Scientist: Which surface does this nanobody cover on its target, an ANTAR domain-containing protein from Mycobacteriaceae?

The target is: MFHRSAGGRMRAEGVPPLDGRRALDLAEGILIGLRRCSVQQAFDELVTVARRHKVTVLAVASALVELATDAPAVPGHGLEVRAAVQVEWGQLLRSGGVPRLAAG

The starting binder is: QVQLQESGGGLVQPGGSLRLSCIASGRTLSNYEVGWFRQVPGKERTFVSGIDWDDGDTYYVNSVKGRFTISRDRAKNTVYLQMNSLKPEDTAVYYCAALDYRSGLIYWGQGTQVTVSS

Backbone model:
Amino acid sequence: MFHRSAGGRMRAEGVPPLDGRRALDLAEGILIGLRRCSVQQAFDELVTVARRHKVTVLAVASALVELATDAPAVPGHGLEVRAAVQVEWGQLLRSGGVPRLAAG
Amino acid sequence: QVQLQESGGGLVQPGGSLRLSCIASGRTLSNYEVGWFRQVPGKERTFVSGIDWDDGDTYYVNSVKGRFTISRDRAKNTVYLQMNSLKPEDTAVYYCAALDYRSGLIYWGQGTQVTVSS
Repeated sequence: MFHRSAGGRMRAEGVPPLDGRRALDLAEGILIGLRRCSVQQAFDELVTVARRHKVTVLAVASALVELATDAPAVPGHGLEVRAAVQVEWGQLLRSGGVPRLAAG
Repeated sequence: QVQLQESGGGLVQPGGSLRLSCIASGRTLSNYEVGWFRQVPGKERTFVSGIDWDDGDTYYVNSVKGRFTISRDRAKNTVYLQMNSLKPEDTAVYYCAALDYRSGLIYWGQGTQVTVSS
């Protein structure tokens, strides 16, 4: 199934847009890398943040990937979610995310 | 490097109205989404409403739908929030925010106080 087809919906030439499953996988991966947590813990954190800010998990995941990769924001109601993600993870991303790295 | 300045806050009785303004300077708002957040002391800033500067598409949180209207005046580089049927629960500092779609950066104003009390 084409998720993104011809018609100019692409964020960069030749790179498909971030779909829901890919956004969740990437966001979980980002959190796993920064927190050294389990997959379930990463997913649970995404859900917790989404519920706290009353936004969808998918939107949170997509915005986290955008913030972590310094990507342009996707037009269309991004302000609410982008602000939420910056509040929740902005400091973690700037610090490299490893208060647990010093253990051992 | 957009700079935002809010105005229009004040004291109003329940059921009253206020119009907030957010004037942008430094650059035009092409490729921005602009919106309003509000913050009660001791709590996080929460989203209220947003408008896509280019196409004028608007959206609102449920608690303000039907009472608040966001709009823009492109000639004045200004976004407005018309607040009608105000309730004590709307009491907060209101912040204008602008998201630059190209950079993903959010710029914030200094805030304007809205107080709704009998």

Colleague: It covers the target's loop from Ala73 to His77 and the following helix, including Leu79, Arg82 and Ala83. The structures and all binding effects come from a computational model, not from measurement. Numbering runs sequentially along each chain, without an antibody scheme.

Scientist: The starting binder is our template. What about Leu99→Thr with Tyr101→Phe in its CDR3?

Colleague: Leu99 rests against target Ala73, Gly78, Leu79 and Arg82. Tyr101 lines the target loop, hydrogen-bonding to the backbones of Ala73 and Gly76. Computed binding goes down sharply, and no reliable pose emerges. Lost hydrophobic bulk or the missing tyrosine hydroxyl could be responsible.

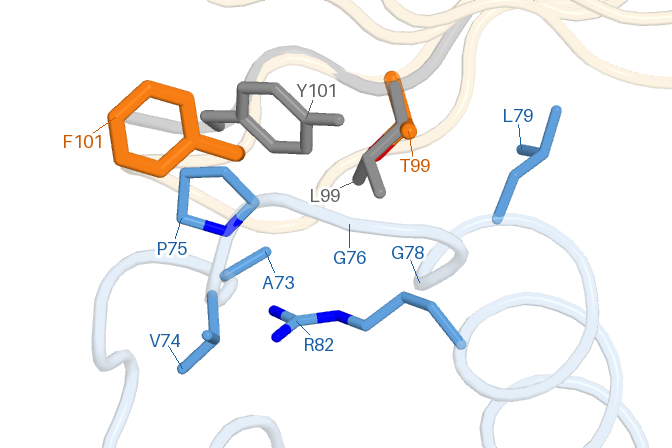
Leu99→Thr and Tyr101→Phe (old side chains gray, new orange), with target Ala73, Gly76 and Leu79 (blue). Here and below, any dashes link polar atoms that lie close in one sampled model; the description keeps to bonds found in a majority of the models.

Scientist: And Asp57→Pro with Leu99→Ile?

Colleague: Asp57, in CDR2, has no lasting contact, while Leu99 bridges the target's loop and helix. Predicted affinity decreases greatly, leaving the placement uncertain. Isoleucine's branch near the backbone may fit poorly, or proline may distort CDR2.

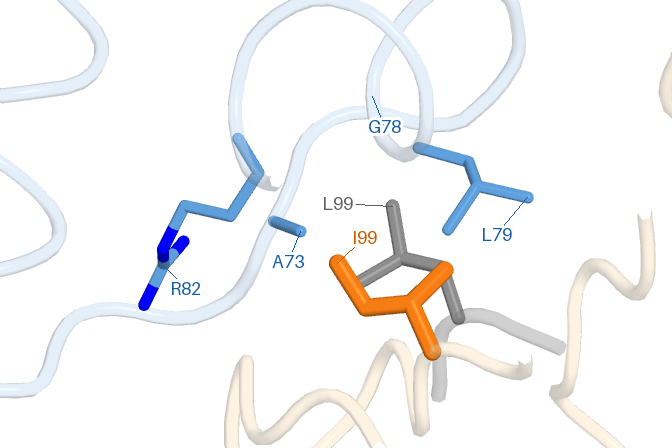
Leu99→Ile with target Ala73, Gly78, Leu79 and Arg82.

Scientist: What about Asp57→Leu with Tyr101→Lys?

Colleague: Of the two, only Tyr101 holds the target loop. The modelled interaction gets weaker. Leu57 finds no steady partner and Lys101 merely grazes target Ala73, suggesting that a flexible, charged chain cannot replace the ring's flat surface.

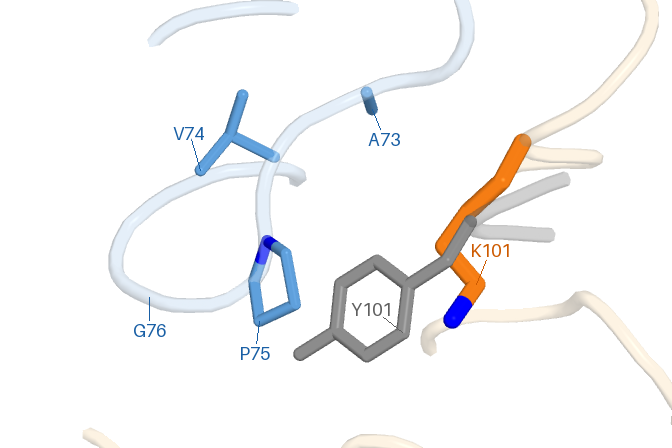
Tyr101→Lys with target Ala73 through Gly76.

Scientist: How do Tyr101→Trp and Ser103→Phe fare?

Colleague: Tyr101 covers target Ala73 to Pro75, and Ser103 brushes target Ala71 and Arg82. The predicted effect is strongly negative, with no dependable pose. Either larger side chain might crowd CDR3.

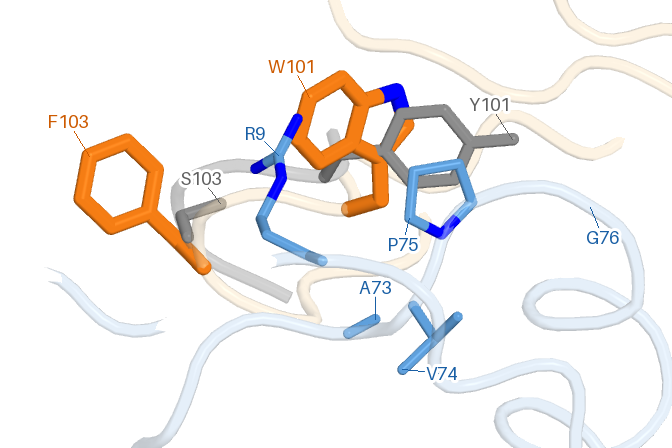
Tyr101→Trp and Ser103→Phe with target Arg9 and Ala73 through Gly76.

Scientist: And Gly35→Ala with Leu99→Asp?

Colleague: Gly35, in CDR1, lies just within reach of target Leu79, which Leu99 also contacts. The pair is predicted to be very harmful, and the binder has no clear placement. Burying a charge beside that target leucine is probably costly, though the added methyl could also interfere.

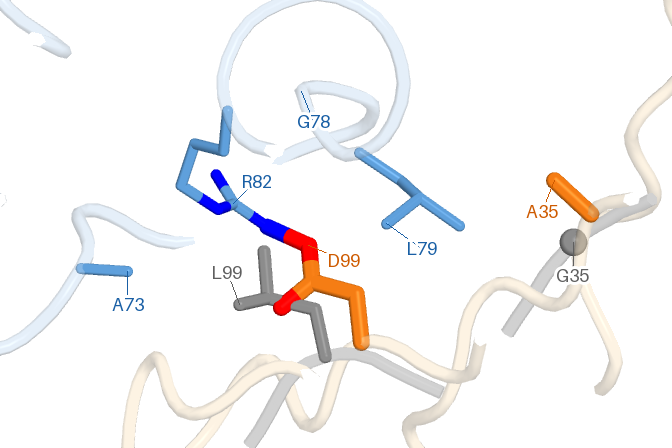
Gly35→Ala and Leu99→Asp with target Ala73, Leu79 and Arg82.

Scientist: What happens with Gly35→Tyr and Tyr59→Ser?

Colleague: Gly35 borders target Leu79, while Tyr59, in CDR2, leans on target His77 and hydrogen-bonds to its backbone. Computed binding goes down steeply, without a trustworthy pose. A ring at 35 may not fit, and serine may be too short to reach the histidine.

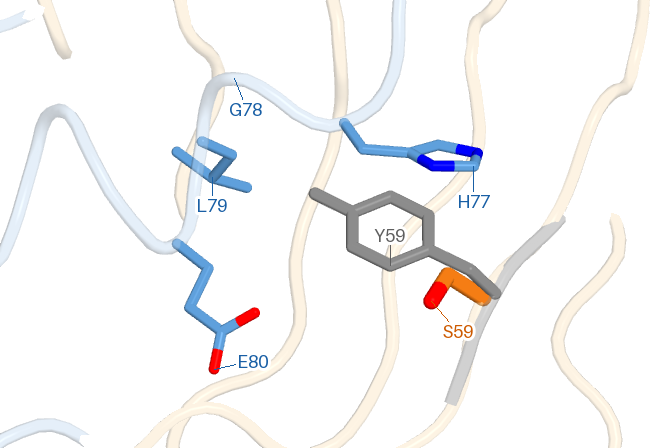
Tyr59→Ser with target His77 through Glu80.

Scientist: And Tyr59→Phe with Ile106→Thr?

Colleague: Tyr59 meets target His77, and Ile106, in CDR3, sits against target Leu79, Arg82 and Ala83. The modelled interaction gets much weaker and its geometry is unresolved. Removing a hydroxyl at 59 may cost a hydrogen bond, while adding one at 106 may spoil a nonpolar contact.

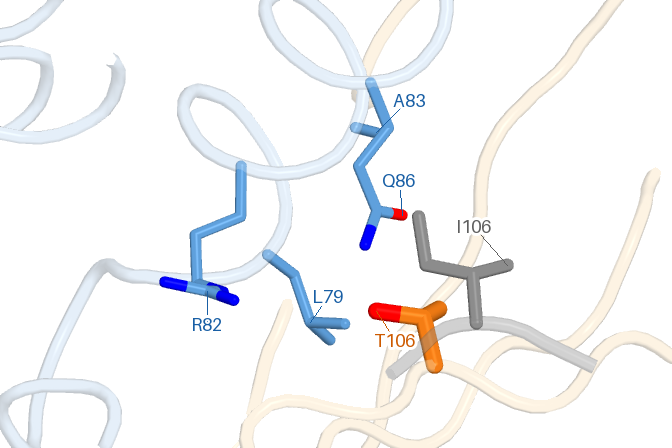
Ile106→Thr with target Leu79, Arg82, Ala83 and Gln86.

Scientist: Suppose Ile106→Thr comes with Tyr101→Gln instead?

Colleague: The old residues contact the target's helix and loop, respectively. Predicted affinity decreases sharply, and no convincing pose appears. Two polar replacements plausibly remove too much hydrophobic surface.

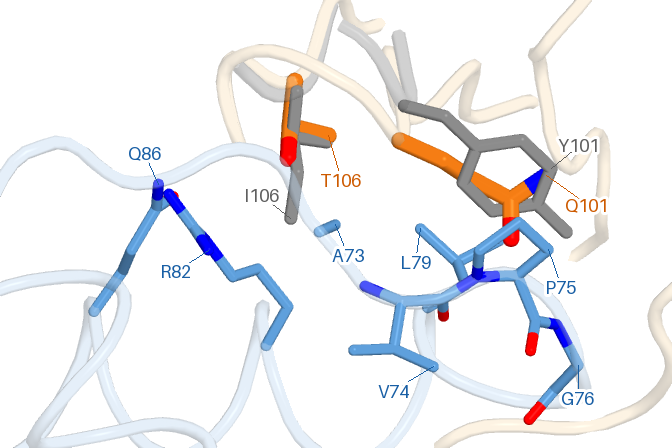
Tyr101→Gln and Ile106→Thr with target Ala73, Pro75, Leu79 and Arg82.

Scientist: What about Asp52→Ser with Thr58→Val?

Colleague: Both are in CDR2, where Asp52 skims target Pro75 and Gly76 and Thr58 has no steady contact. Computed binding goes up, and this becomes the template. Ser52 only brushes target Gly76 and Val58 gains no partner, so the contacts do not explain the gain.

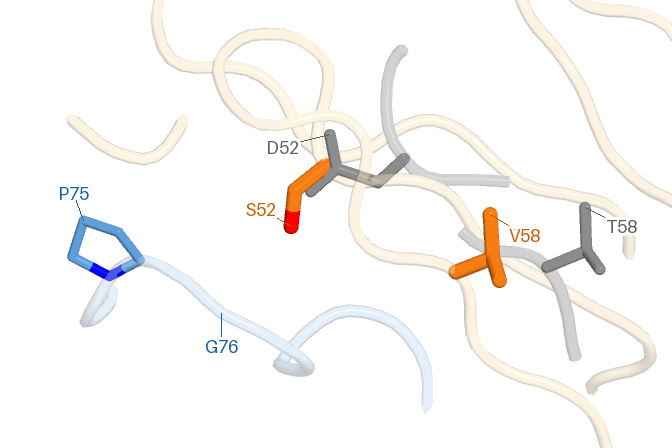
Asp52→Ser and Thr58→Val with target Pro75 and Gly76.

Scientist: How do Tyr101→Thr and Arg102→Tyr fare on that template?

Colleague: Tyr101 lies along the target loop, while Arg102 grazes target Pro72. The predicted effect is strongly negative. Thr101 keeps the backbone hydrogen bond with target Ala73 but loses the packing, and Tyr102 stays peripheral. Binder Glu33 and Ala97 also stop packing against target Leu79. The backbone bond alone seems insufficient.

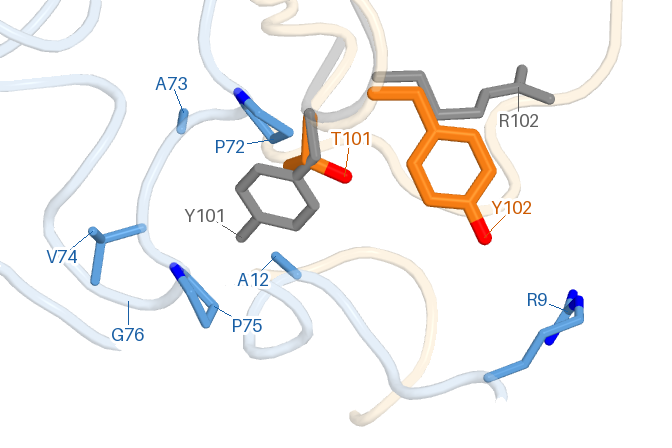
Tyr101→Thr and Arg102→Tyr with target Pro72 through Gly76.

Scientist: And Tyr59→Gly with Ile106→Lys?

Colleague: In this template, Tyr59 rests on target Gly76 and His77, and Ile106 on the helix. Predicted affinity decreases greatly. The binder relocates, with Gly59 near target Thr56 and Lys106 lightly touching target Gly20, Arg21 and Leu24. Lysine probably suits the original patch poorly, given its nonpolar residues and positive arginine, but the lost ring may matter too.

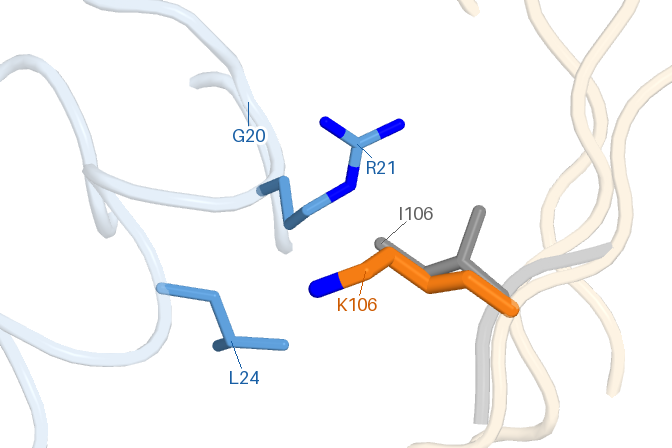
Ile106→Lys with target Gly20, Arg21 and Leu24.

Scientist: What does the trial of Arg102→Val and Ser103→Tyr show?

Colleague: The old residues only skim target Pro72 and Arg82, respectively. The modelled interaction gets weaker. Their replacements make the same faint contacts, leaving the cause unclear.

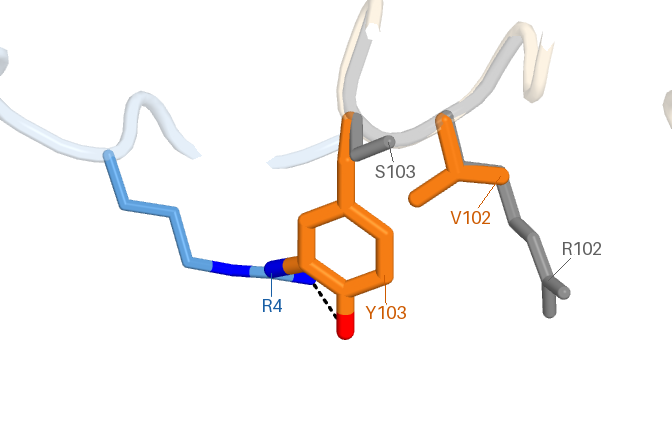
Arg102→Val and Ser103→Tyr with target Arg4.

Scientist: And Tyr59→Pro with Gly104→Arg?

Colleague: Tyr59 contacts the target loop, and the backbone of Gly104 hydrogen-bonds to target Arg82. Computed binding is about unchanged, so the template stays. The pose differs, however: Pro59 meets target Leu79 and Glu80, while Arg104 bonds to the backbones of target Leu67 and Ala68 and lies against Leu93 and Arg94. These new contacts may offset those lost.

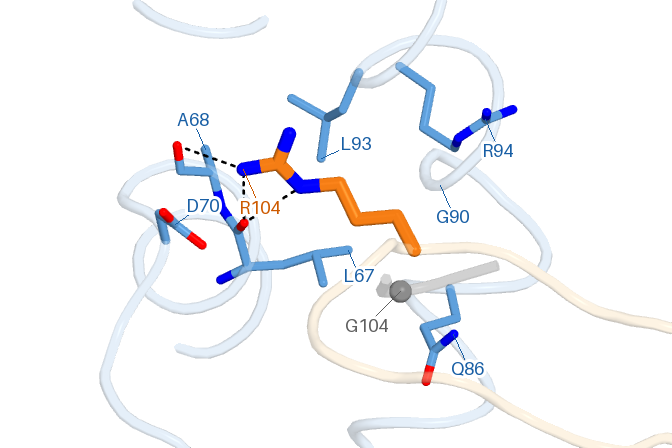
Gly104→Arg with target Leu67, Ala68, Gly90, Leu93 and Arg94.

Scientist: What about Ser52→Asp with Ile106→Val?

Colleague: Ser52 brushes target Gly76, and Ile106 covers target Leu79, Arg82 and Ala83. Predicted affinity increases, making this the template, with the original Asp52 restored and Val58 kept. Val106 retains those helix contacts and adds a backbone hydrogen bond to target Gln86, although binder Ala97 loses its packing with target Leu79 and binder Tyr101 its bond to target Gly76. The smaller valine may let the backbone approach the helix, but this trial does not separate the edits.

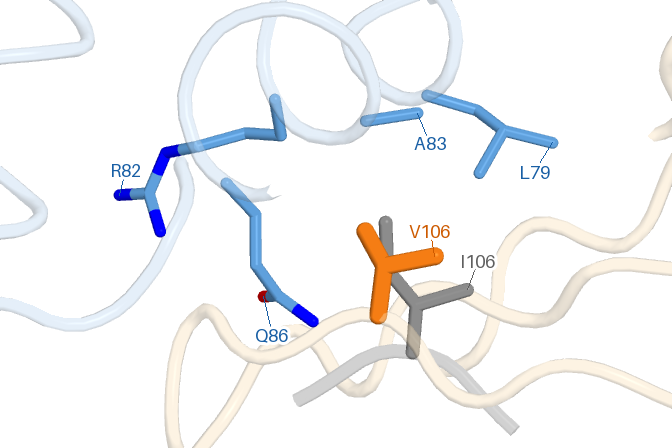
Ile106→Val with target Leu79, Arg82, Ala83 and Gln86.

Scientist: How do Leu105→Thr and Val106→Ala fare?

Colleague: Leu105 grazes target Leu67 and Gln86, while Val106 sits against the helix. The pair is predicted to be very harmful, and the pose becomes uncertain. Alanine may be too small to fill valine's space, and threonine could contribute.

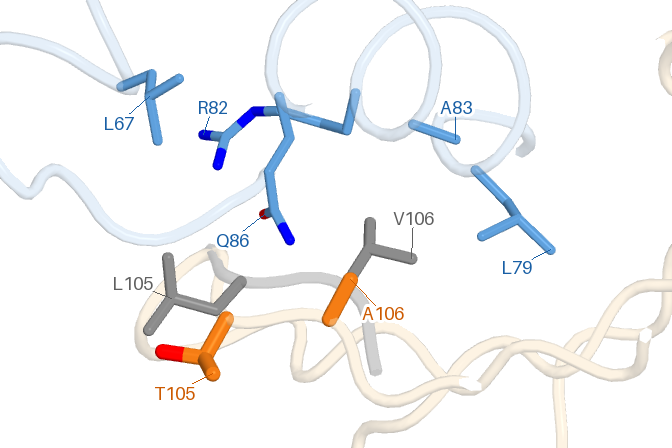
Leu105→Thr and Val106→Ala with target Leu67, Leu79, Ala83 and Gln86.

Scientist: And Tyr59→Lys with Val106→Asn?

Colleague: Tyr59 leans on target His77, and Val106 on the patch around target Leu79. Computed binding goes down sharply, with no reliable placement. Asparagine's amide probably suits that patch poorly, though losing the tyrosine is another candidate.

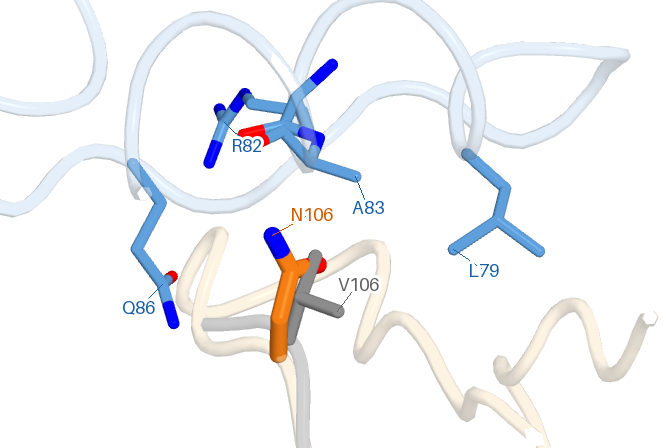
Val106→Asn with target Leu79, Arg82, Ala83 and Gln86.

Scientist: What happens with Tyr101→Leu and Val106→Phe?

Colleague: Tyr101 now covers target Ala73 and Pro75, and Val106 the helix. The modelled interaction gets far weaker. In a different pose, Leu101 meets target Val57, and Phe106 meets target Arg21 and Leu58. The original site seems to require shape as well as hydrophobicity.

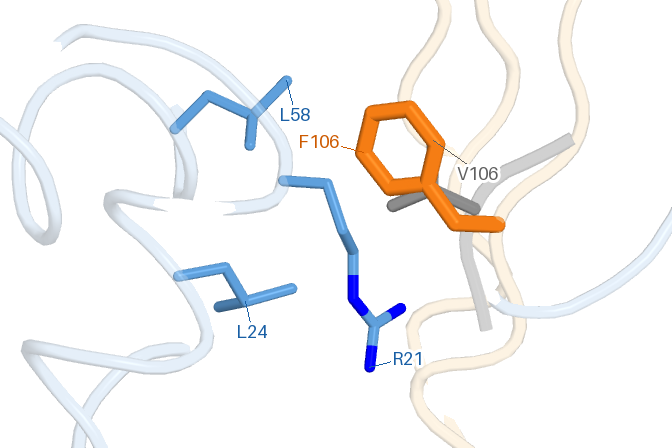
Val106→Phe with target Arg21, Leu24 and Leu58.

Scientist: And Leu105→Gly with Val106→Leu?

Colleague: Leu105 skims target Leu67 and Gln86, while Val106 contacts target Leu79, Arg82, Ala83 and Gln86. The predicted effect is negative. Gly105 has no steady contact and Leu106 keeps only target Ala83. Leucine's longer shape may fit less well, or glycine may loosen CDR3.

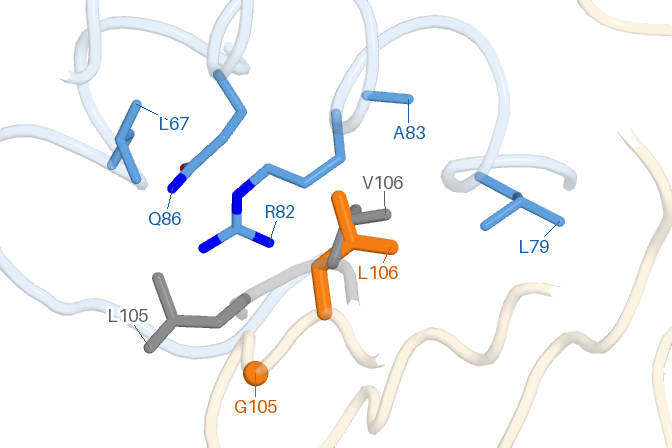
Leu105→Gly and Val106→Leu with target Leu67, Leu79, Ala83 and Gln86.

Scientist: Which design comes out best overall?

Colleague: The template carrying Thr58→Val and Ile106→Val: QVQLQESGGGLVQPGGSLRLSCIASGRTLSNYEVGWFRQVPGKERTFVSGIDWDDGDVYYVNSVKGRFTISRDRAKNTVYLQMNSLKPEDTAVYYCAALDYRSGLVYWGQGTQVTVSS

Its predicted affinity increases greatly over the start, with moderate confidence in the modelled interface.

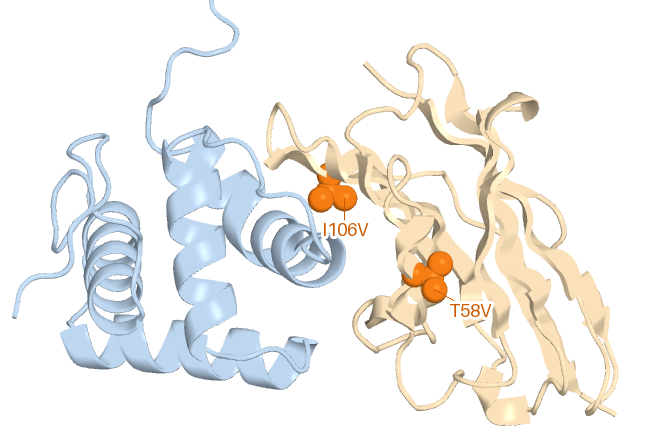
The final complex, with the target pale blue, the binder pale orange, and Thr58→Val and Ile106→Val as orange spheres.

Scientist: So what does this target want from a binder?

Colleague: The predictions favor closely fitting hydrophobic side chains around target Leu79, Arg82 and Ala83: leucine at binder position 99 and valine at 106, supported by framework Phe37 and Trp108. Along the target loop, they favor binder Tyr101 against Ala73 and Pro75, and binder Tyr59 against His77. Hydrogen bonds complete the interface, from binder Glu33 to the target backbone, and from the binder backbone at 101, 104 and 106 to target Ala73, Arg82 and Gln86, respectively. Binder Val58 is retained without an evident contact role.

Because the edits come in pairs, these preferences are inferences. With that caution, the predictions argue against replacing binder Leu99 or Tyr101, enlarging Gly35, or making position 106 polar, charged, tiny or bulky.